# A minibinder against an actinomycete carrier domain

A serine, set between an aspartate and a leucine at the start of a helix, marks this site on a carrier domain-containing protein from Actinomycetes. Around it, hydrophobic side chains mingle with acidic ones. Every structure and binding outcome here comes from computation, and none from measurement.

Target sequence: MVGVPITYEAVVDGIRVGVSRAKGVALAPEDITDSTPLWSADELGQPCLALDSLDVLELIVFLEDEYGWDLPESSIDAYDCKSVGDLATMVIEHMRGKP

Starting binder, 70 residues: SPAKVSKKQMEDFLNRFPELRRVFEEYPTDRADYRKLGQYKGKMSLADYKEMIQVMYRLKAELELEAALQ

In silico complex, binder last:
């Protein structure tokens, strides 16, 4: 697992692939942006990923298995995140050890 | 997500970890606190933890089927 530094874009792509696997749907890179809601459609009706807590657990396990990231569920509070970008930021900050 | 384990596999797993049957049923599916389930990650093998997630998807599907049949 020694390799290039983790990037925000790599985390977003990992989330896309992980959600595709957890939900059993095909998500192309253009189907997800930083603003894509995790839980429910926003006021403007933007499609959401409709994650539930099991999807979050499966996503975290996928990211750990696929990328070797150490993502303890006690340290990743996904319910404080509204969008893909929020979650990616939380993951990247945890992985880099920055505040 | 579609359940990847059978009802029998679910029952066999829940007999090995009976406390999980009540925990999941007490936290219905909308925004149940995933951290409560995540605490088991250090209390079982990683393989069992991954199986737990699939078992919970199956249990959720069974509960949804029961609700739909009422």
């Amino acid at each position: 697992m020694v390799g290039v530094p983790i990037t925000y874009e790599a985390v977003v792509d990992g989330i896309r692939v992980g959600v595709s696997r957890a939900k059993g749907v095909a998500l192309a890179p253009e189907d997800i942006t930083d603003s894509t809601p995790l839980w429910s459609a926003d006021e403007l009706g933007q499609p959401c990923l409709a994650l539930d807590s099991l999807d979050v657990l499966e996503l975290i396990v996928f990211l750990e298995d696929e990328y070797g990231w150490d993502l303890p569920e006690s340290s990743i509070d996904a319910y404080d995140c509204k969008s893909v970008g929020d979650l990616a930021t939380m993951v990247i900050e945890h992985m880099r050890g920055k505040p | 997500s579609p359940a990847k384990v059978s009802k029998k596999q679910m029952e066999d797993f829940l007999n090995r970890f009976p406390e999980l049957r009540r925990v999941f049923e007490e936290y219905p599916t909308d925004r149940a606190d995933y951290r409560k389930l995540g605490q088991y990650k250090g209390k079982m093998s990683l393989a069992d933890y991954k199986e737990m997630i699939q078992v919970m998807y199956r249990l959720k599907a069974e509960l949804e089927l029961e609700a739909a049949l009422q």

The binder engages mainly through its third and fourth helices. Each candidate is compared with the parent, the best design so far, and all substitutions are in the binder.

## The rim and the central patch

Calculations indicate that F24L/K60F strongly disfavors complex formation. Binder F24, in the second helix, has no steady target contact, while K60 pairs with target D52. Phenylalanine cannot keep that salt bridge, but the candidate has no reliable pose to explain the loss.

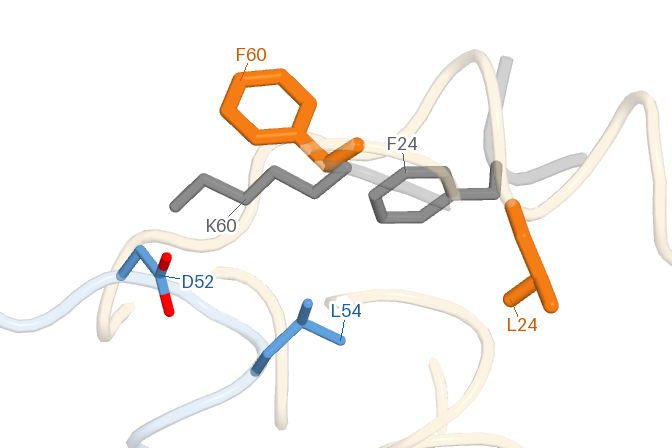
K60F/F24L overlaid on the parent's pose near target D52 and L54, with old side chains gray, new ones orange and target residues blue. Here and below, any dashes link polar atoms that lie close in one sampled model; the text counts only contacts that most of the models share.

One would expect F24L/A32D to bind far more weakly than the parent. The backbone hydrogen bonds from binder position 32 to target S53 and Y79 vanish. Aspartate may suit this acidic surface poorly, although the recurring F24L could instead disturb the binder's fold.

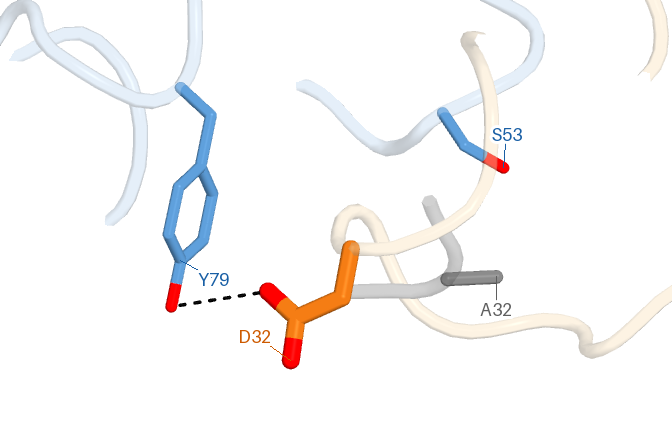
A32D beside target S53 and Y79.

The predicted affinity of R35H/K41I sinks far below the parent's. Binder R35 forms a salt bridge with target D77, and K41 with target E64 and E73. No dependable complex emerges, plausibly because neither replacement offers a full positive charge.

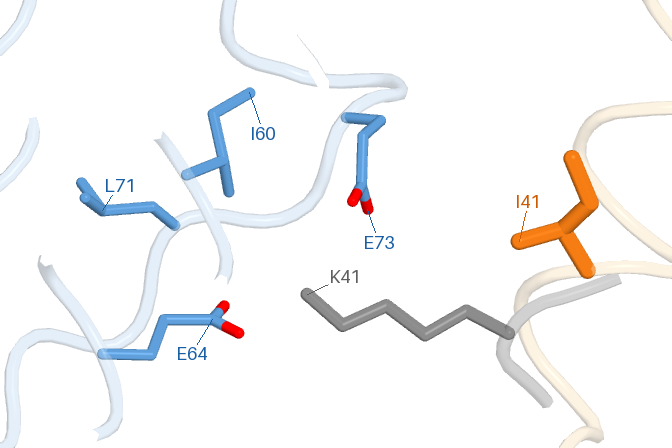
K41I overlaid on the parent's pose near target I60, E64, L71 and E73.

As for L37F/Y49W, it is modelled to bind much more loosely. Binder L37 rests on target L57, while Y49 covers target V61 and hydrogen-bonds to E73. Larger rings may crowd this patch, though the pose is too uncertain to tell.

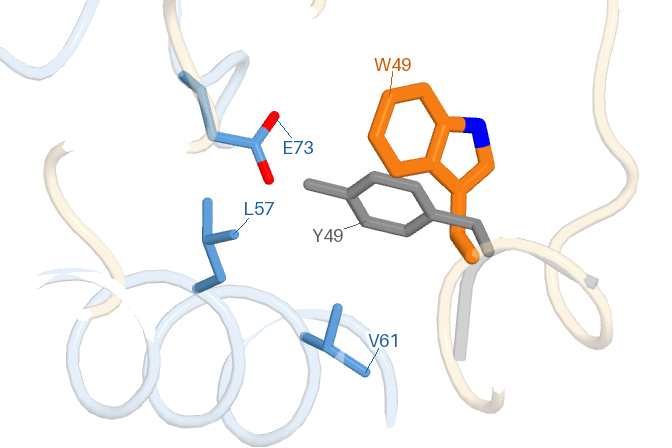
Y49W overlaid on the parent's pose near target L57, V61 and E73.

Y34W/K41H/M56V seems to hurt predicted binding badly. Binder Y34 nestles among target S53, V56, L57, E73, A78 and Y79, hydrogen-bonding to the backbone of I76 and A78. Tryptophan lacks its hydroxyl, histidine weakens the charge at 41, and valine has less reach than M56 toward target L54. No credible pose is found.

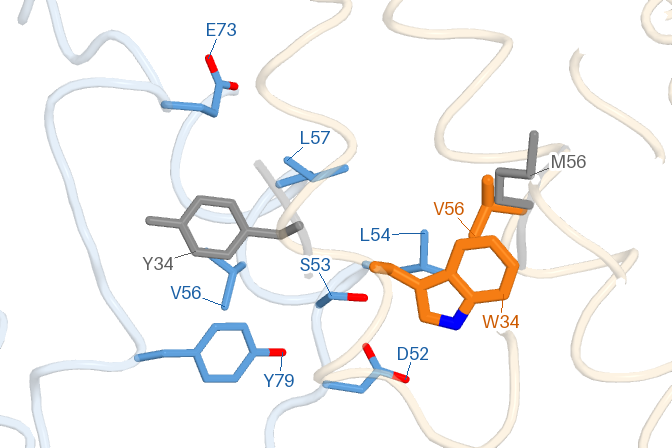
Y34W/M56V overlaid on the parent's pose near target S53, L54, L57 and Y79.

## The flanks of the target helix

For A32M/L46R, computed affinity improves greatly. Binder M32 keeps alanine's backbone hydrogen bonds. Where L46 had no steady contact, arginine pairs with target E64 and D65 and hydrogen-bonds to the V61 backbone. Charge complementarity is a plausible cause, though neither substitution is tested alone. This candidate becomes the parent.

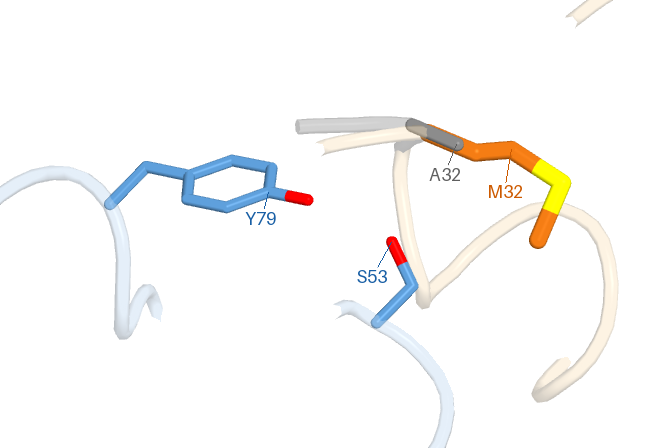
A32M beside target S53 and Y79.

Calculations indicate that R31V is about neutral toward complex formation. Neither side chain holds a steady target contact in this pose, and the parent stays.

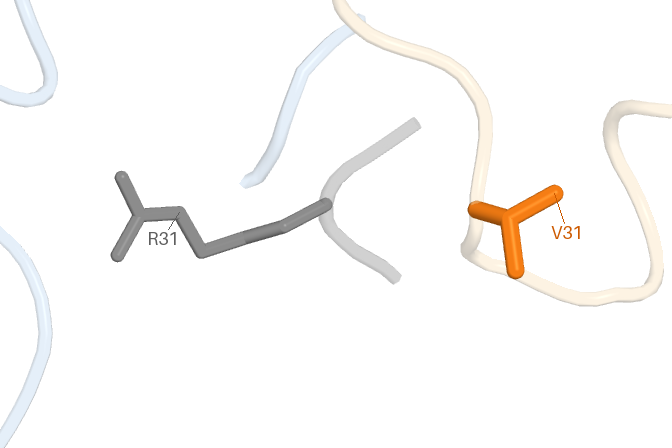
R31V with the parent overlaid on the new pose, and no target residue near enough to draw.

One would expect M32A/G38L/K41E to bind far more weakly. Binder position 32 loses its hydrogen bonds, and L38 presses on target E73 and S74, where glycine only grazed the surface. E41 gains backbone hydrogen bonds but trades two salt bridges for likely repulsion from target E73.

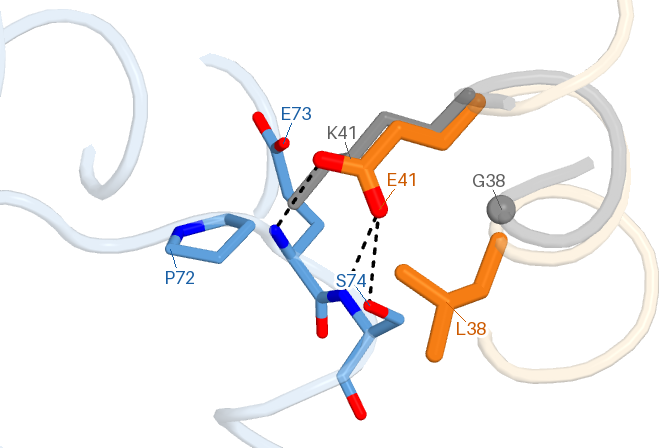
K41E/G38L near target P72, E73 and S74, with the parent overlaid on the new pose.

The computed affinity of M32H/L37P/M56R falls far below the parent's. Proline may break the third helix where L37 meets target L57, and arginine puts charge where M56 meets target L54. Without a trustworthy pose, the part played by any substitution, including histidine near target S53, is unresolved.

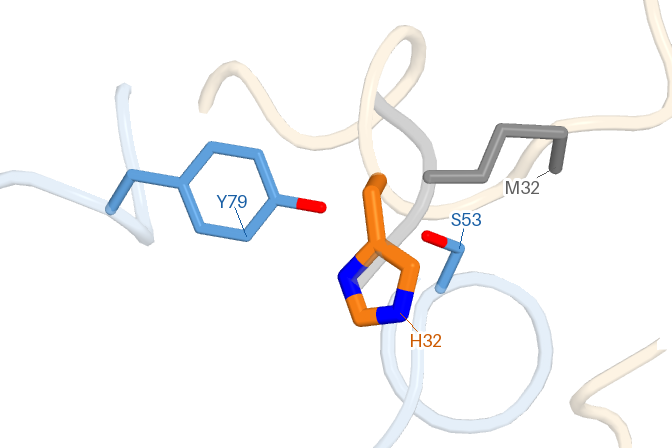
M32H overlaid on the parent's pose near target S53 and Y79.

## Around the serine and tyrosine

As for D30N, it is predicted to bind much like the parent, which is retained. Removing this third-helix charge creates no steady contact where there was none.

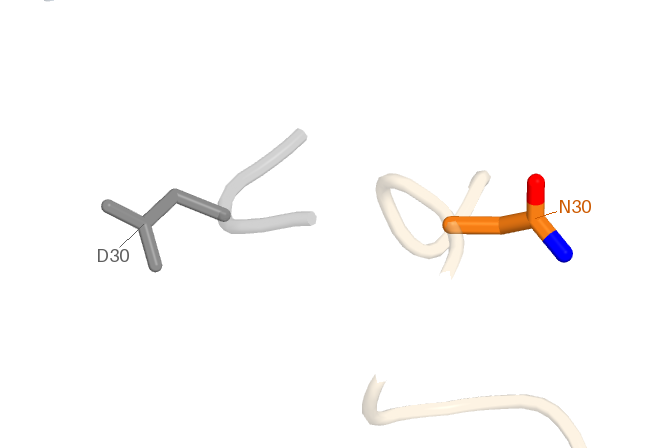
D30N with the parent overlaid on the new pose, and no target residue near enough to draw.

D30N/M32A/Y57R seems to help predicted binding. Binder Y57 lay on target L54 and hydrogen-bonded to D55. Arginine keeps the packing and forms salt bridges with target D55 and E58, suiting a leucine bordered by acids. Binder A32 loses contact, but N30 meets target Y79, and R31 now pairs with target D77 and D80. D30N alone was neutral, yet the credit cannot be divided. All three are carried forward.

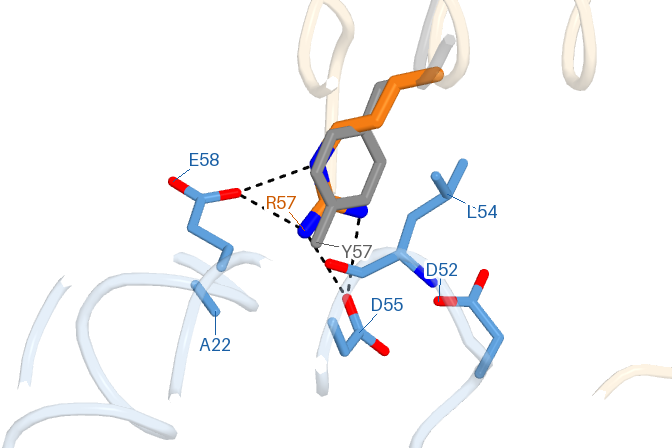
Y57R among target A22, D52, L54, D55 and E58.

For G38A, modelled affinity declines. The added methyl touches target E73, while binder Y34 loses its hydrogen bond to target I76 and R31 its bridge to target D80. Despite new contacts elsewhere, even a small side chain may shift the helix unfavorably, consistent with the earlier leucine candidate.

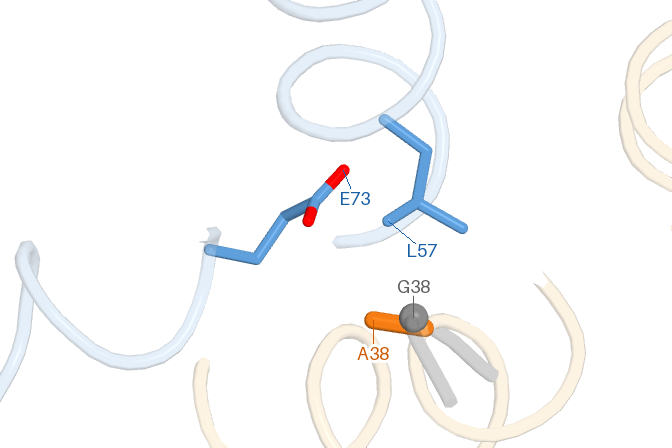
G38A beside target L57 and E73.

Calculations indicate that D33I favors complex formation. Aspartate's hydrogen bond to target S53 gives way to packing against that serine, and binder Y34 gains contact with target A78. Shedding negative charge near an acidic surface may also contribute. This becomes the parent.

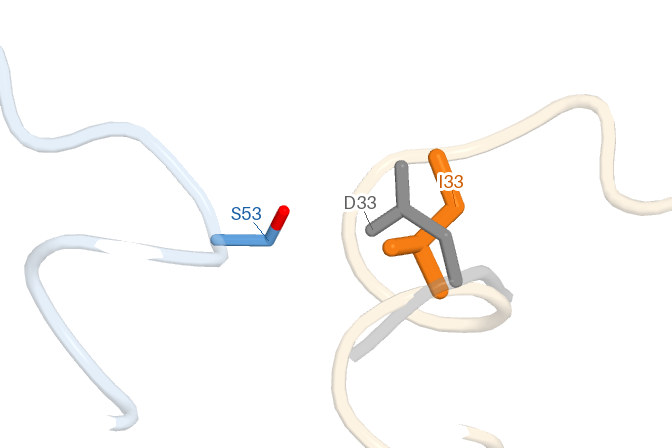
D33I beside target S53.

One would expect R31A/R46Q to bind about as tightly as the parent, which stays. Binder A31 still touches target Y79 but gives up the bridges to D77 and D80, and Q46 only brushes target V61, E64 and D65. The contacts do not explain this tolerance, which cautions against crediting R46 alone for the earlier gain.

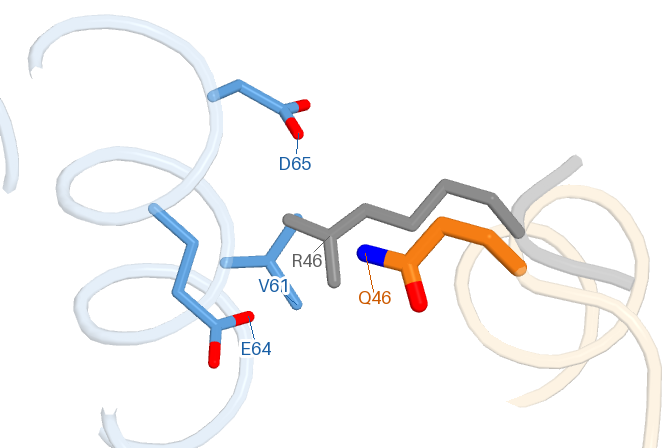
R46Q near target V61, E64 and D65.

## The hydrophobic patch and its acidic border

The predicted affinity of N30D/G38A/Y49F sinks below the parent's. Binder D30 lies against target D52 and Y79, bringing like charges close, while F49 keeps tyrosine's contact with target V61. Binder Y34 loses packing on target E73, D77 and A78. G38A, unfavorable alone, may account for some of the decline.

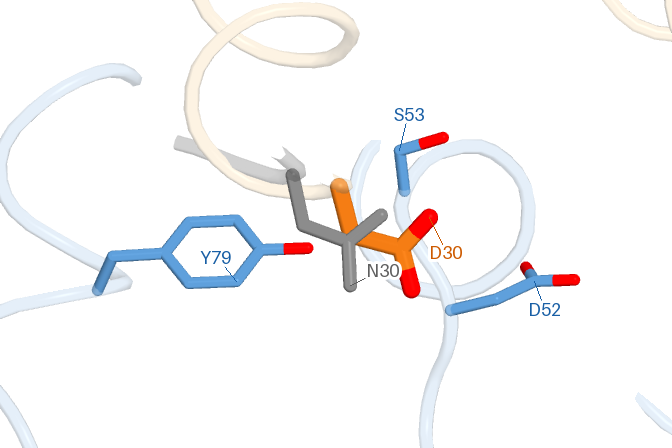
N30D near target D52, S53 and Y79.

As for K4E/I53Y/R57D, it is modelled to bind much more loosely. Binder K4 pairs with target E58, and R57 with target D55 and E58, so both reversals set acid against acid. Tyrosine may also be too bulky where I53 meets target L57. No convincing pose remains.

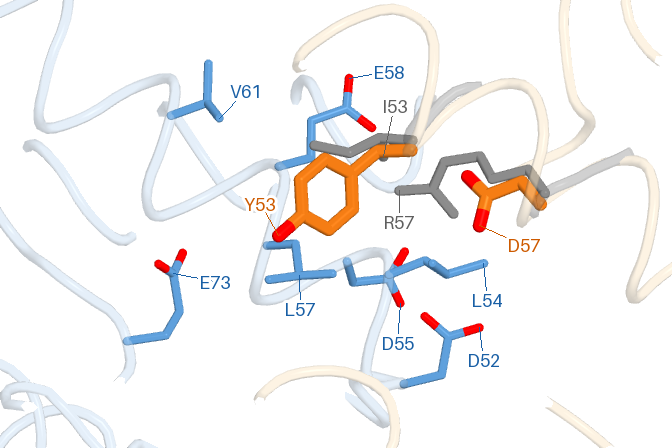
R57D/I53Y overlaid on the parent's pose near target D55, L57 and E58.

R31V/I53T seems to hurt predicted binding. Binder V31 keeps touching target Y79 but loses the salt bridges. Threonine, smaller and more polar than isoleucine, scarcely reaches target L57 and E58. Since R31 was replaced without cost in other candidates, thinner packing at 53 is the likelier cause.

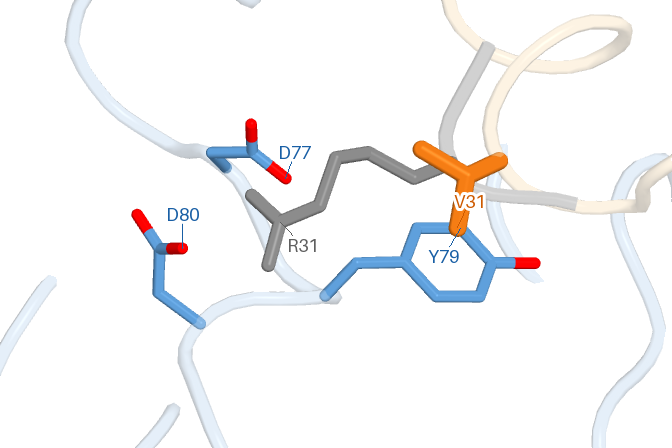
R31V near target D77, Y79 and D80.

For K41Y/Y49F, computed affinity declines. Binder Y41 hydrogen-bonds to target E64 and touches P72, but lysine's two salt bridges are gone. F49 still covers target V61. Lost charge is a reasonable explanation, though Y49F is never isolated.

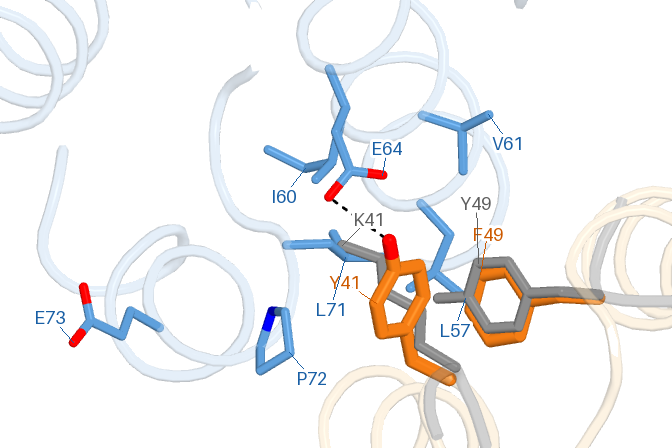
K41Y/Y49F near target V61, E64, P72 and E73.

## What the site asks of a binder

The best design is the D33I candidate, which carries D30N/D33I/L46R/Y57R relative to the start. It has a confidently modelled interface and is predicted to bind far better than the starting binder.

Final sequence: SPAKVSKKQMEDFLNRFPELRRVFEEYPTNRAIYRKLGQYKGKMSRADYKEMIQVMRRLKAELELEAALQ

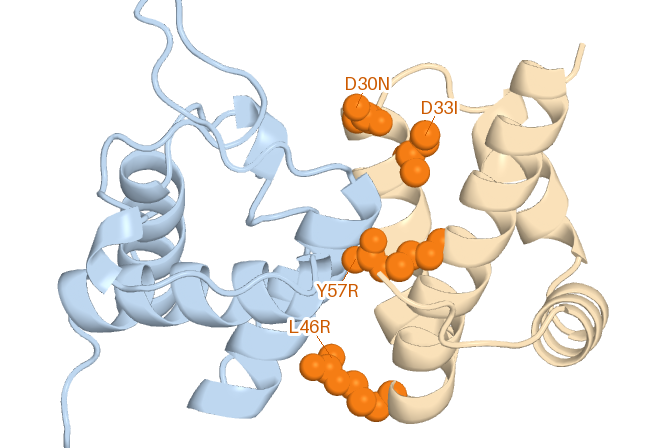
The final complex, with the target pale blue, the binder pale orange and side chains that differ from the start as orange spheres.

The predictions favor a close-fitting hydrophobic center. Binder Y34 lies between target V56, L57 and Y79, with a hydrogen bond to the I76 backbone. Binder L37 and I53 cover target L57, Y49 covers V61, and M56 covers L54. Isoleucine at binder position 33 suits target S53, and glycine at 38 leaves room near E73.

Around this center, the predictions favor long, positive side chains: binder K41 for target E64 and E73, R57 for D55 and E58, R35 for D77, and K60 for D52. The outer arginines at 31 and 46 appear more dispensable.

The models disfavor acids facing the target's acids, a side chain at 38, and larger or more polar residues in the center. Apart from the single substitutions at 33 and 38, these preferences are inferred from contacts and combined changes.